# Antibody Fv variants against an Erysipelotrichaceae thioredoxin family protein

This site on a thioredoxin family protein from Erysipelotrichaceae posed a mixed chemical problem. A binder had to cover a hydrophobic patch of tryptophan, proline, leucine and tyrosine while accommodating the charged side chains and polar loop backbone around it. All structures and binding effects described here were computed, not measured.

Target sequence: MKQIHTLEEVNQLKNSTKPVVFLWSANWCPDCLYLVPFLDQIEKDNPDFDFYKLDRDELLDEAIDQEILGIPSFTVFKNSKEIGRFVSKLRKTPQEIQEFLNSVKEA

Starting Fv: VH: EVQLVQSGAEVKKPGASVKVSCKASGYTSTVDVFHWVRQAPGQGLEWIGGIVTVGDHTFYRRKFQGRVTMTADTSTSTVYMELSSLRSEDTAVYYCARIIFIEDGEAEYWGQGTLVTVSS VL: DVQVTQSPSSLSASVGDRVTITCRSSQSLDGDFGGSYLSWYLHKPGKAPQLLIYEVSKRESGVPDRFSGSGSGTDFTLTISSLQPEDFATYYCQQLYEKDYTFGQGTKVEIK

Predicted complex (target, then binder):
Amino acid sequence: MKQIHTLEEVNQLKNSTKPVVFLWSANWCPDCLYLVPFLDQIEKDNPDFDFYKLDRDELLDEAIDQEILGIPSFTVFKNSKEIGRFVSKLRKTPQEIQEFLNSVKEA
Amino acid sequence: EVQLVQSGAEVKKPGASVKVSCKASGYTSTVDVFHWVRQAPGQGLEWIGGIVTVGDHTFYRRKFQGRVTMTADTSTSTVYMELSSLRSEDTAVYYCARIIFIEDGEAEYWGQGTLVTVSS
Amino acid sequence: DVQVTQSPSSLSASVGDRVTITCRSSQSLDGDFGGSYLSWYLHKPGKAPQLLIYEVSKRESGVPDRFSGSGSGTDFTLTISSLQPEDFATYYCQQLYEKDYTFGQGTKVEIK
């Protein structure tokens, strides 16, 4: 999963006509590290989305603006509009993430 | 069987450095997180810092920032903690701990401990 | 720095007693931006620490079900529902807040 590092990249990707998934993460976070082995498969299983990883501490102002009140968390954007979110402090399983992505796709 | 084996006890003089090793075996993981924790005589547990071996990301307790360096050698499944500018207060048993993530949770494994004595 | 305070510092109890240890943190987990939680450890002299509870209330594999954790915000509790002879140890809470892992000062549990 490609990591992005700048607000400019975030703003460009929000404008995408294809849905973009942002994974909010931190390298010290045990729940975030739990997901790392599964991220490639999640990406492969969901080709209708483009996936990007963001470091919550590096992009803190954007995390605040998106109201990321926990990590790991997911937000989904299309045409500069947030079309989904899976935001909490709780560990998220690959199954729960897949169910979330399915719900965004079907809406 | 997961095992963590630490290097042997060390005696050091004030101002020296010590480098403790922690070799992991028994389980292959794509993501390894190692923490270092110490206990000085008559004291509680004290967290020093940690390292994520994927990308060599370190995070240190502020008290140790500037005196501690953690490194990993993935080819030998070994992590290292180096503590410099040793003082008598650094006399402690030093433990490494490894966190392995599994589908329904995590497992945490500890080394046997390494006594570091700082005396003049 | 995050400060974590345990209560009591020590206690004595009989086999079969219900034991409660509390942990209070200077930083609330409710107000953080995620990735933070609280763990409980058991430590016996001459042995490595043992993880009992992670993520406030999740029991580590192989830990007896008499151990349970609860709490939120700044206040957390480890409960031993029926104390056993092998439970004589020092217990530590550990908070992860942001990138800081901090142990409490410990609670020594002595069997009467």
């Amino acid at each position: 999963m490609k990591q992005i590092h700048t607000l400019e990249e975030v703003n460009q990707l929000k404008n995408s006509t294809k849905p973009v998934v942002f994974l909010w993460s931190a390298n010290w976070c045990p729940d975030c590290l739990y997901l790392v082995p599964f991220l490639d498969q999640i990406e492969k299983d969901n080709p209708d989305f483009d996936f990007y990883k963001l470091d919550r501490d590096e992009l803190l102002d954007e995390a605040i603006d998106q109201e990321i009140l926990g990590i790991p968390s997911f937000t989904v954007f299309k045409n500069s509009k947030e079309i989904g979110r899976f935001v909490s402090k709780l560990r998220k399983t690959p199954q729960e993430i897949q169910e979330f992505l399915n719900s965004v796709k079907e809406a | 069987e997961v095992q963590l084996v630490q290097s042997g006890a060390e005696v050091k003089k004030p101002g020296a450095s010590v480098k403790v090793s922690c070799k992991a075996s028994g389980y292959t993981s794509t993501v390894d997180v190692f923490h270092w924790v110490r206990q000085a005589p008559g004291q509680g547990l004290e967290w020093i810092g940690g390292i994520v071996t994927v990308g060599d990301h370190t995070f240190y307790r502020r008290k140790f920032q500037g005196r501690v360096t953690m490194t990993a050698d993935t080819s030998t499944s070994t992590v290292y903690m180096e503590l410099s500018s040793l003082r008598s207060e650094d006399t402690a048993v030093y433990y490494c701990a490894r966190i392995i993530f599994i589908e329904d949770g995590e497992a945490e494994y500890w080394g046997q401990g390494t006594l570091v004595t700082v005396s003049s | 720095d995050v400060q974590v305070t345990q209560s009591p510092s020590s206690l004595s109890a009989s086999v079969g007693d219900r034991v409660t240890i509390t942990c209070r943190s200077s930083q609330s987990l409710d107000g953080d931006f995620g990735g933070s939680y609280l763990s409980w450890y058991l430590h016996k002299p001459g042995k490595a620490p043992q993880l009992l509870i992670y993520e406030v209330s999740k029991r580590e594999s192989g830990v007896p079900d008499r151990f349970s954790g609860s709490g939120s915000g700044t206040d957390f509790t480890l409960t031993i529902s029926s104390l056993q002879p092998e439970d004589f140890a020092t217990y530590y809470c550990q908070q992860l807040y942001e990138k800081d892992y901090t142990f409490g000062q410990g609670t020594k549990v002595e069997i009467k």

Numbering runs sequentially along each chain rather than by an antibody scheme. Binder residues are marked VH or VL, and unmarked residues belong to the target. Each mutant was built on the current lead, initially the starting Fv, and compared with it.

1. VH E106→Q was paired with VL K99→L. The glutamate, in CDR-H3, had formed a salt bridge with R91, and the lysine, in CDR-L3, had rested against W28. This mutant was predicted to bind far worse and could not be placed reliably on the target. Each swap removed a charge, and either could have been responsible.

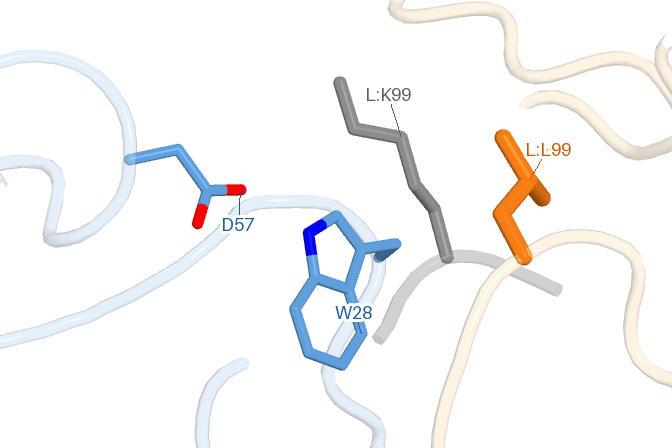
VL K99→L overlaid on the earlier pose near W28 and D57, with the old side chain gray, the new one orange and target residues blue. Here and below, any dashes link polar atoms that lie close in one sampled model; a bond that most other predictions lack is treated as absent in the text.

2. VL D32→Y replaced a CDR-L1 aspartate that only grazed L69 and K89. Predicted binding was about the same, and the swap was not kept. The tyrosine lay against I64 and L69, but this extra hydrophobic contact apparently brought little net benefit.

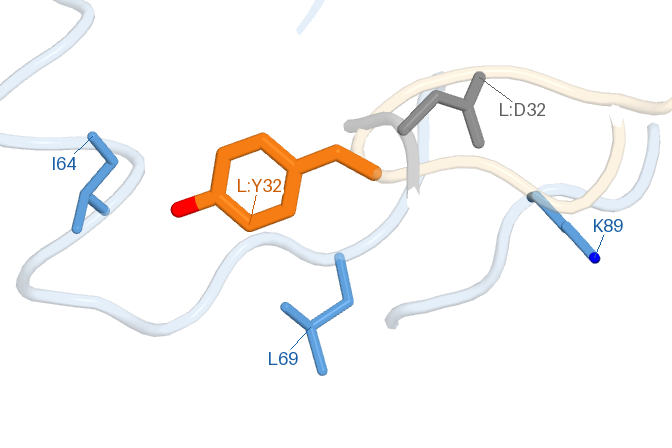
VL D32→Y with target I64, L69 and K89.

3. VH G105→D came with VL K99→F. The CDR-H3 glycine had brushed Y34 and R91, while the lysine had leaned on W28. Much worse binding was predicted, and no dependable pose emerged. The aspartate may have strained its loop, or the rigid ring may have fitted poorly beside W28.

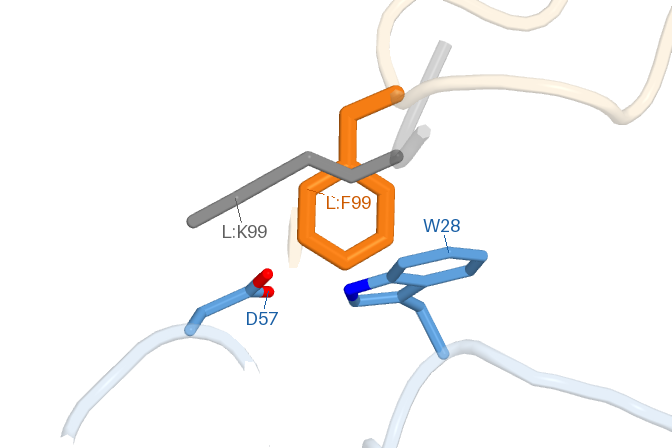
VL K99→F overlaid on the earlier pose, beside W28 and D57.

4. VH E106→K reversed the charge facing R91, and VL E98→D shortened a CDR-L3 residue that had no steady contact. The pair was predicted to bind far worse, with its placement left uncertain. Repulsion between lysine and R91 was a plausible cause, although the swaps were not tested separately.

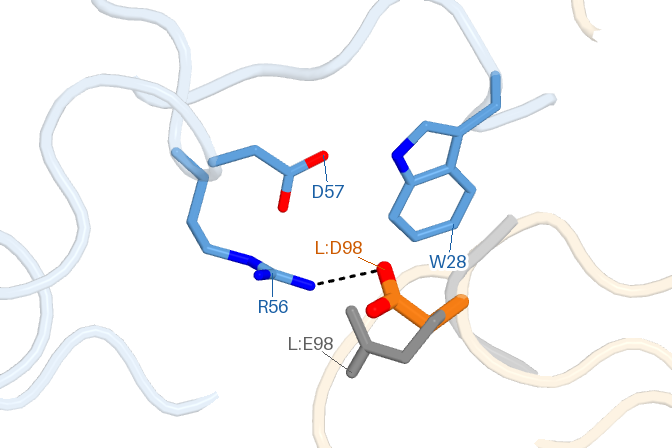
VL E98→D with target W28, R56 and D57.

5. VL D30→W and VL D32→L made CDR-L1 more hydrophobic. The first aspartate had shared a backbone hydrogen bond with K89, and the second had skimmed L69 and K89. Predicted binding hardly moved, so the starting Fv remained the current lead. The tryptophan found no steady partner, and the leucine only brushed I68, L69, G70 and K89. Neither acidic side chain seemed essential.

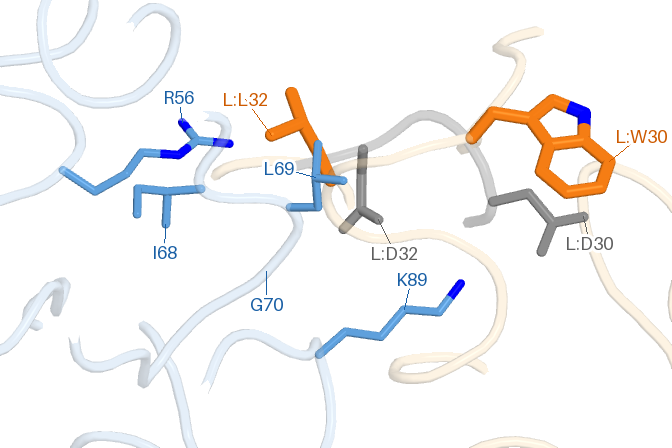
VL D30→W and VL D32→L near R56, I68, L69, G70 and K89.

6. VH F101→M replaced the CDR-H3 ring that covered P30, L33 and Y34. This single swap was predicted to make binding far worse. No reliable pose was available to inspect, but a flexible methionine probably could not supply the broad, flat face that suited this patch.

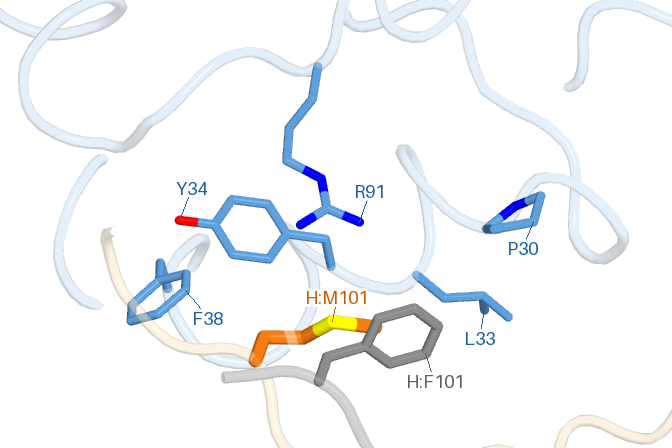
VH F101→M with target P30, L33 and Y34.

7. VL G35→N added a side chain at a CDR-L1 position with no steady contact. The mutant was predicted to bind better and became the current lead. The asparagine touched W28 and I71 and hydrogen-bonded to the backbone of I71 and K89. Backbone hydrogen bonds also appeared from VL G31 to K89 and from VL G34 to L69 and K89. This network apparently outweighed the loss of the VL E55 salt bridge to R91 and of the contacts that VL L96 and VL Y101 had made with W28.

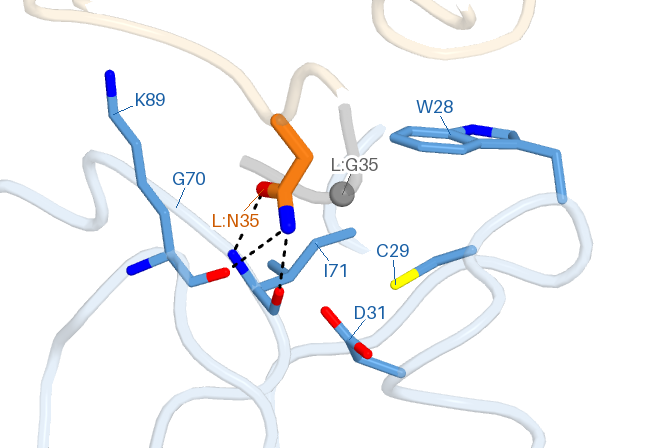
VL G35→N among W28, G70, I71 and K89.

8. VH V52→R changed a CDR-H2 valine that sat against L33. The prediction was for worse binding. Arginine still reached L33, and VL Y101 regained its hydrogen bond to the W28 backbone, but the new positive charge lay near K53, which probably repelled it.

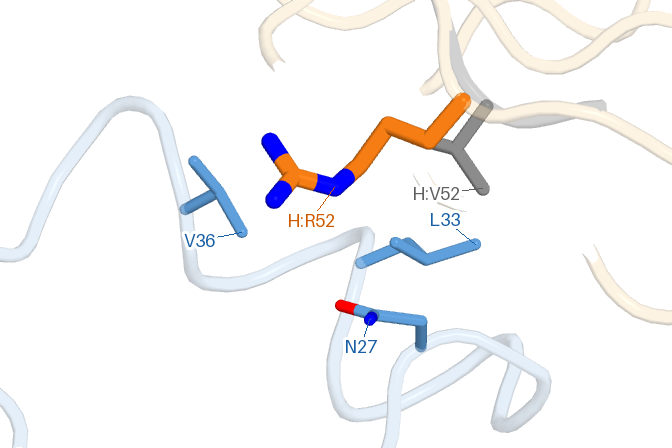
VH V52→R with target N27, L33 and V36.

9. VH H57→F was combined with VH F101→W. The CDR-H2 histidine had touched and hydrogen-bonded to N27, and the phenylalanine had covered P30, L33 and Y34. Predicted to bind better, this mutant became the current lead with both swaps. VH F57 gave up the hydrogen bond but contacted both N27 and W28, while VH W101 covered the same patch as its predecessor. Elsewhere, VH V31 lost touch with P37, VH V33 with L33, and VL N35 with W28. Larger aromatic faces may have buried the hydrophobic surface more fully, though neither swap could be credited alone.

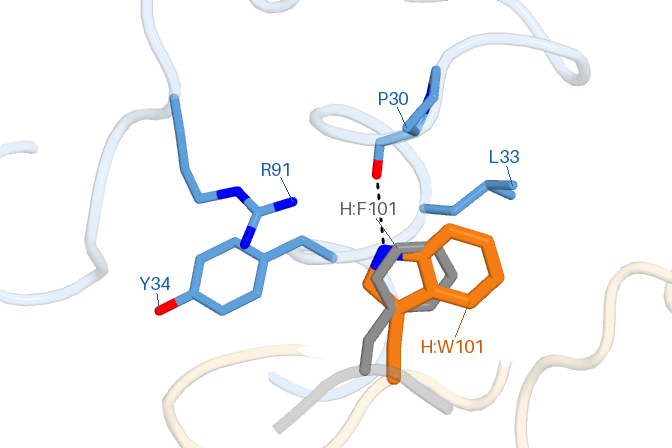
VH F101→W with target P30, L33, Y34 and R91.

10. VL E98→R reversed a glutamate that by now lay against W28 and formed a salt bridge with R56, close to the like-charged D57. Modelled binding became far worse. Arginine kept the W28 contact and paired with D57 instead, while VH F57 and VH F59 came away from W28 and VL G34 lost its bond to L69. The new pairing seemingly could not repay these losses, even with the VL E55 bridge to R91 restored.

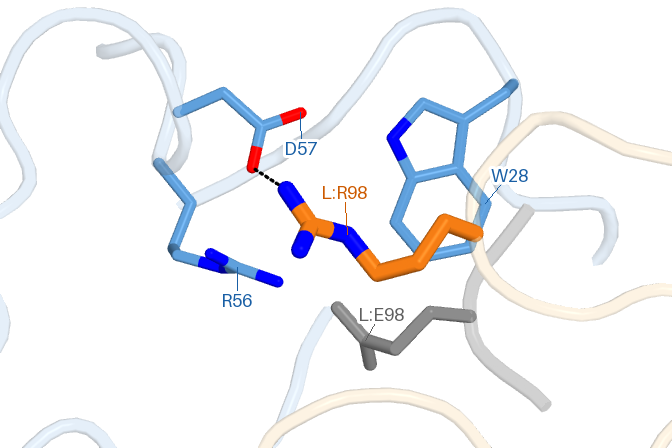
VL E98→R beside W28, R56 and D57.

11. VH G55→L enlarged a CDR-H2 glycine that had no steady partner on the target. Better binding was predicted, and the swap joined the current lead. The leucine settled against N27, probably extending the buried surface at the edge of the site without displacing other contacts.

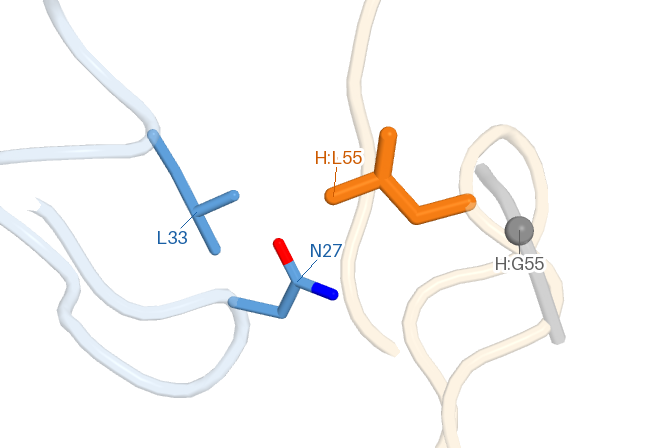
VH G55→L with target N27 and L33.

12. VL E98→Y exchanged the glutamate that contacted W28 and R56 for a neutral ring. This mutant was predicted to bind worse. Tyrosine lay against W28 and D57 but could not form the salt bridge. CDR-L1 gained some contacts while losing the VL G34 bonds to L69 and K89, so both the missing charge and the loop shift may have contributed.

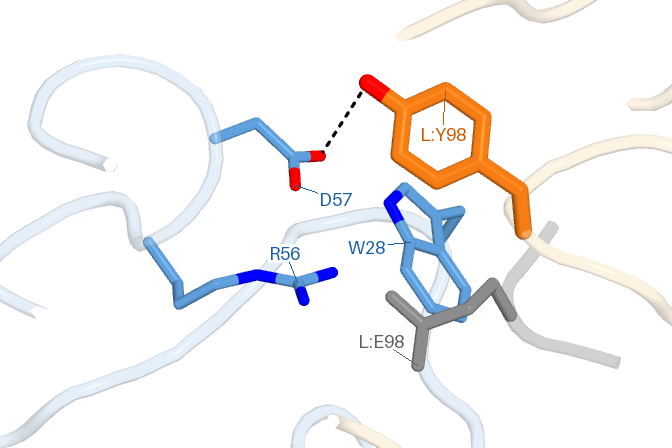
VL E98→Y near W28, R56 and D57.

13. VL E98→G removed the same side chain from its place by W28 and R56. Predicted binding was worse. Glycine scarcely reached W28, and although VL F33 made new contacts, VL G31 and VL G34 lost their hydrogen bonds to the target. Any relief from repulsion by D57 appeared too small to compensate.

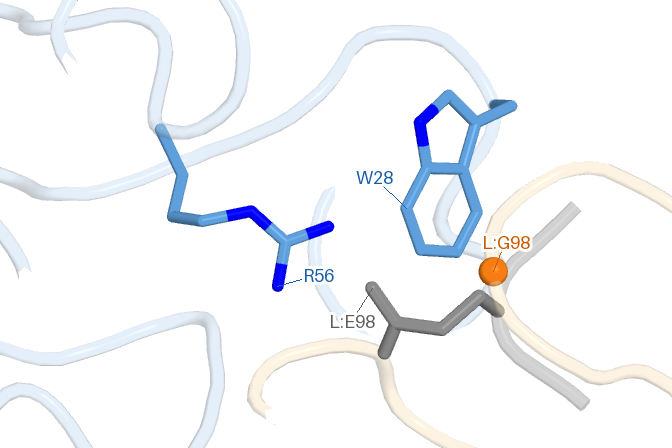
VL E98→G with target W28 and R56.

14. VL E98→Q kept the size of the residue bridging to R56 but removed its charge. The mutant was predicted to bind worse. Glutamine made only glancing contact with W28, R56 and D57, and the VL G34 bond to L69 disappeared. So close a substitution suggested that the negative charge itself mattered.

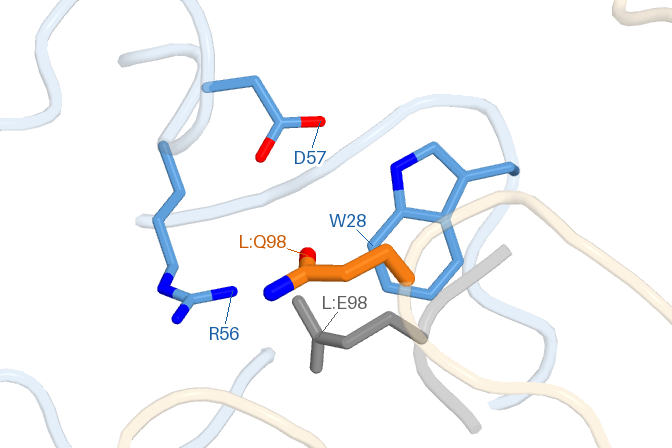
VL E98→Q beside W28, R56 and D57.

15. VL K99→S shortened the lysine lying along W28. Binding was predicted to be far worse. Serine still touched W28, while VH V31 lost contact with L33 and VL G34 lost its bond to L69. These modest changes did not readily explain so large a drop.

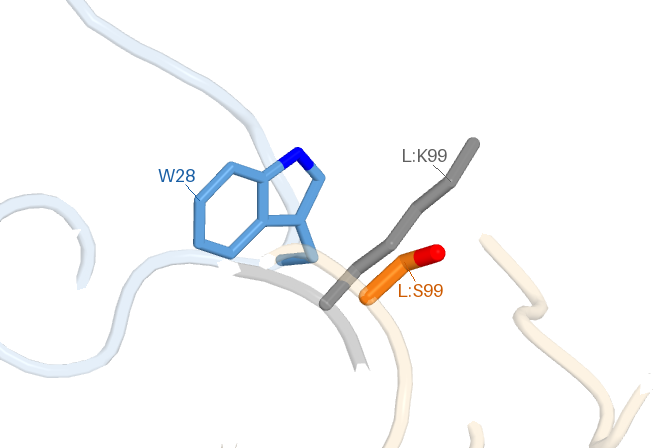
VL K99→S with target W28.

16. VL K99→V put a short, branched hydrophobic residue in place of the same lysine against W28. It was predicted to bind much worse and gave no trustworthy pose. Taken with serine, this suggested a need for lysine's reach, its charge or both. The earlier leucine and phenylalanine double mutants were consistent with that reading.

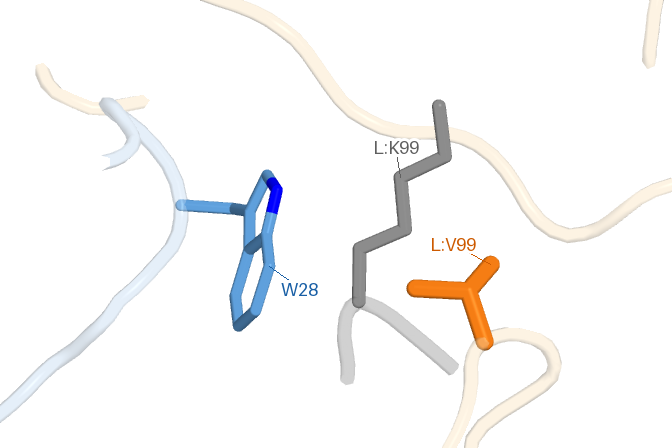
VL K99→V overlaid on the earlier pose, next to W28.

17. VL F33→E and VL G34→Q changed neighbours in CDR-L1. The ring had rested on R56 and L69, and the glycine backbone had bonded to L69 and K89. Together they were predicted to bind far worse. The glutamate gained a salt bridge with R56 and a backbone bond with I71, and the glutamine touched W28. However, the glycine's bonds were gone and VL N35 lost its hold on I71. The loop had probably traded a close fit for less useful contacts, and either swap could have caused that.

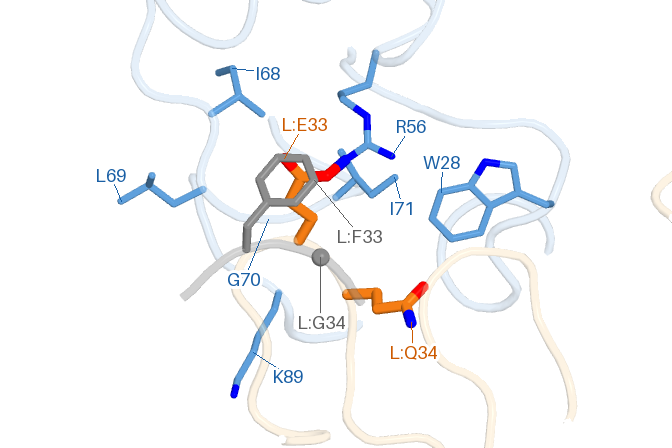
VL F33→E and VL G34→Q near W28, R56, L69, I71 and K89, with the old binder overlaid on the new pose.

The best design overall was mutant 11, which carried VH G55→L, VH H57→F, VH F101→W and VL G35→N. It was predicted to bind far better than the starting Fv, and its interface was modelled with confidence.

Final Fv: VH: EVQLVQSGAEVKKPGASVKVSCKASGYTSTVDVFHWVRQAPGQGLEWIGGIVTVLDFTFYRRKFQGRVTMTADTSTSTVYMELSSLRSEDTAVYYCARIIWIEDGEAEYWGQGTLVTVSS VL: DVQVTQSPSSLSASVGDRVTITCRSSQSLDGDFGNSYLSWYLHKPGKAPQLLIYEVSKRESGVPDRFSGSGSGTDFTLTISSLQPEDFATYYCQQLYEKDYTFGQGTKVEIK

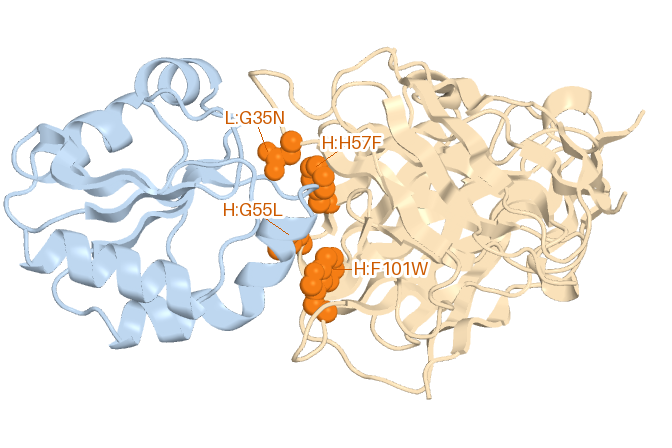
The whole final complex, with the target pale blue, the binder pale orange and side chains that differ from the start as orange spheres.

## What this target wanted from a binder

The predictions favored broad hydrophobic cover from VH: a large aromatic at VH 101 over P30, L33 and Y34, rings at VH 57 and VH 59 against W28, leucine at VH 55 beside N27, and valine at VH 52 on L33. From CDR-L1 they favored hydrogen bonding to L69, I71 and K89, supplied by asparagine at VL 35 and the glycine backbones at VL 31 and VL 34. The preferred charged residues were glutamate at VL 98 facing R56 and lysine at VL 99 along W28. Glutamate at VH 106, facing R91, probably belonged with them, although it was changed only in double mutants.

The predictions argued against methionine at VH 101, arginine at VH 52 near K53, replacing VL E98 or VL K99, and changing VL F33 and VL G34 together to polar residues. Added bulk at VL 30 and VL 32 was tolerated in the starting Fv but brought no predicted gain.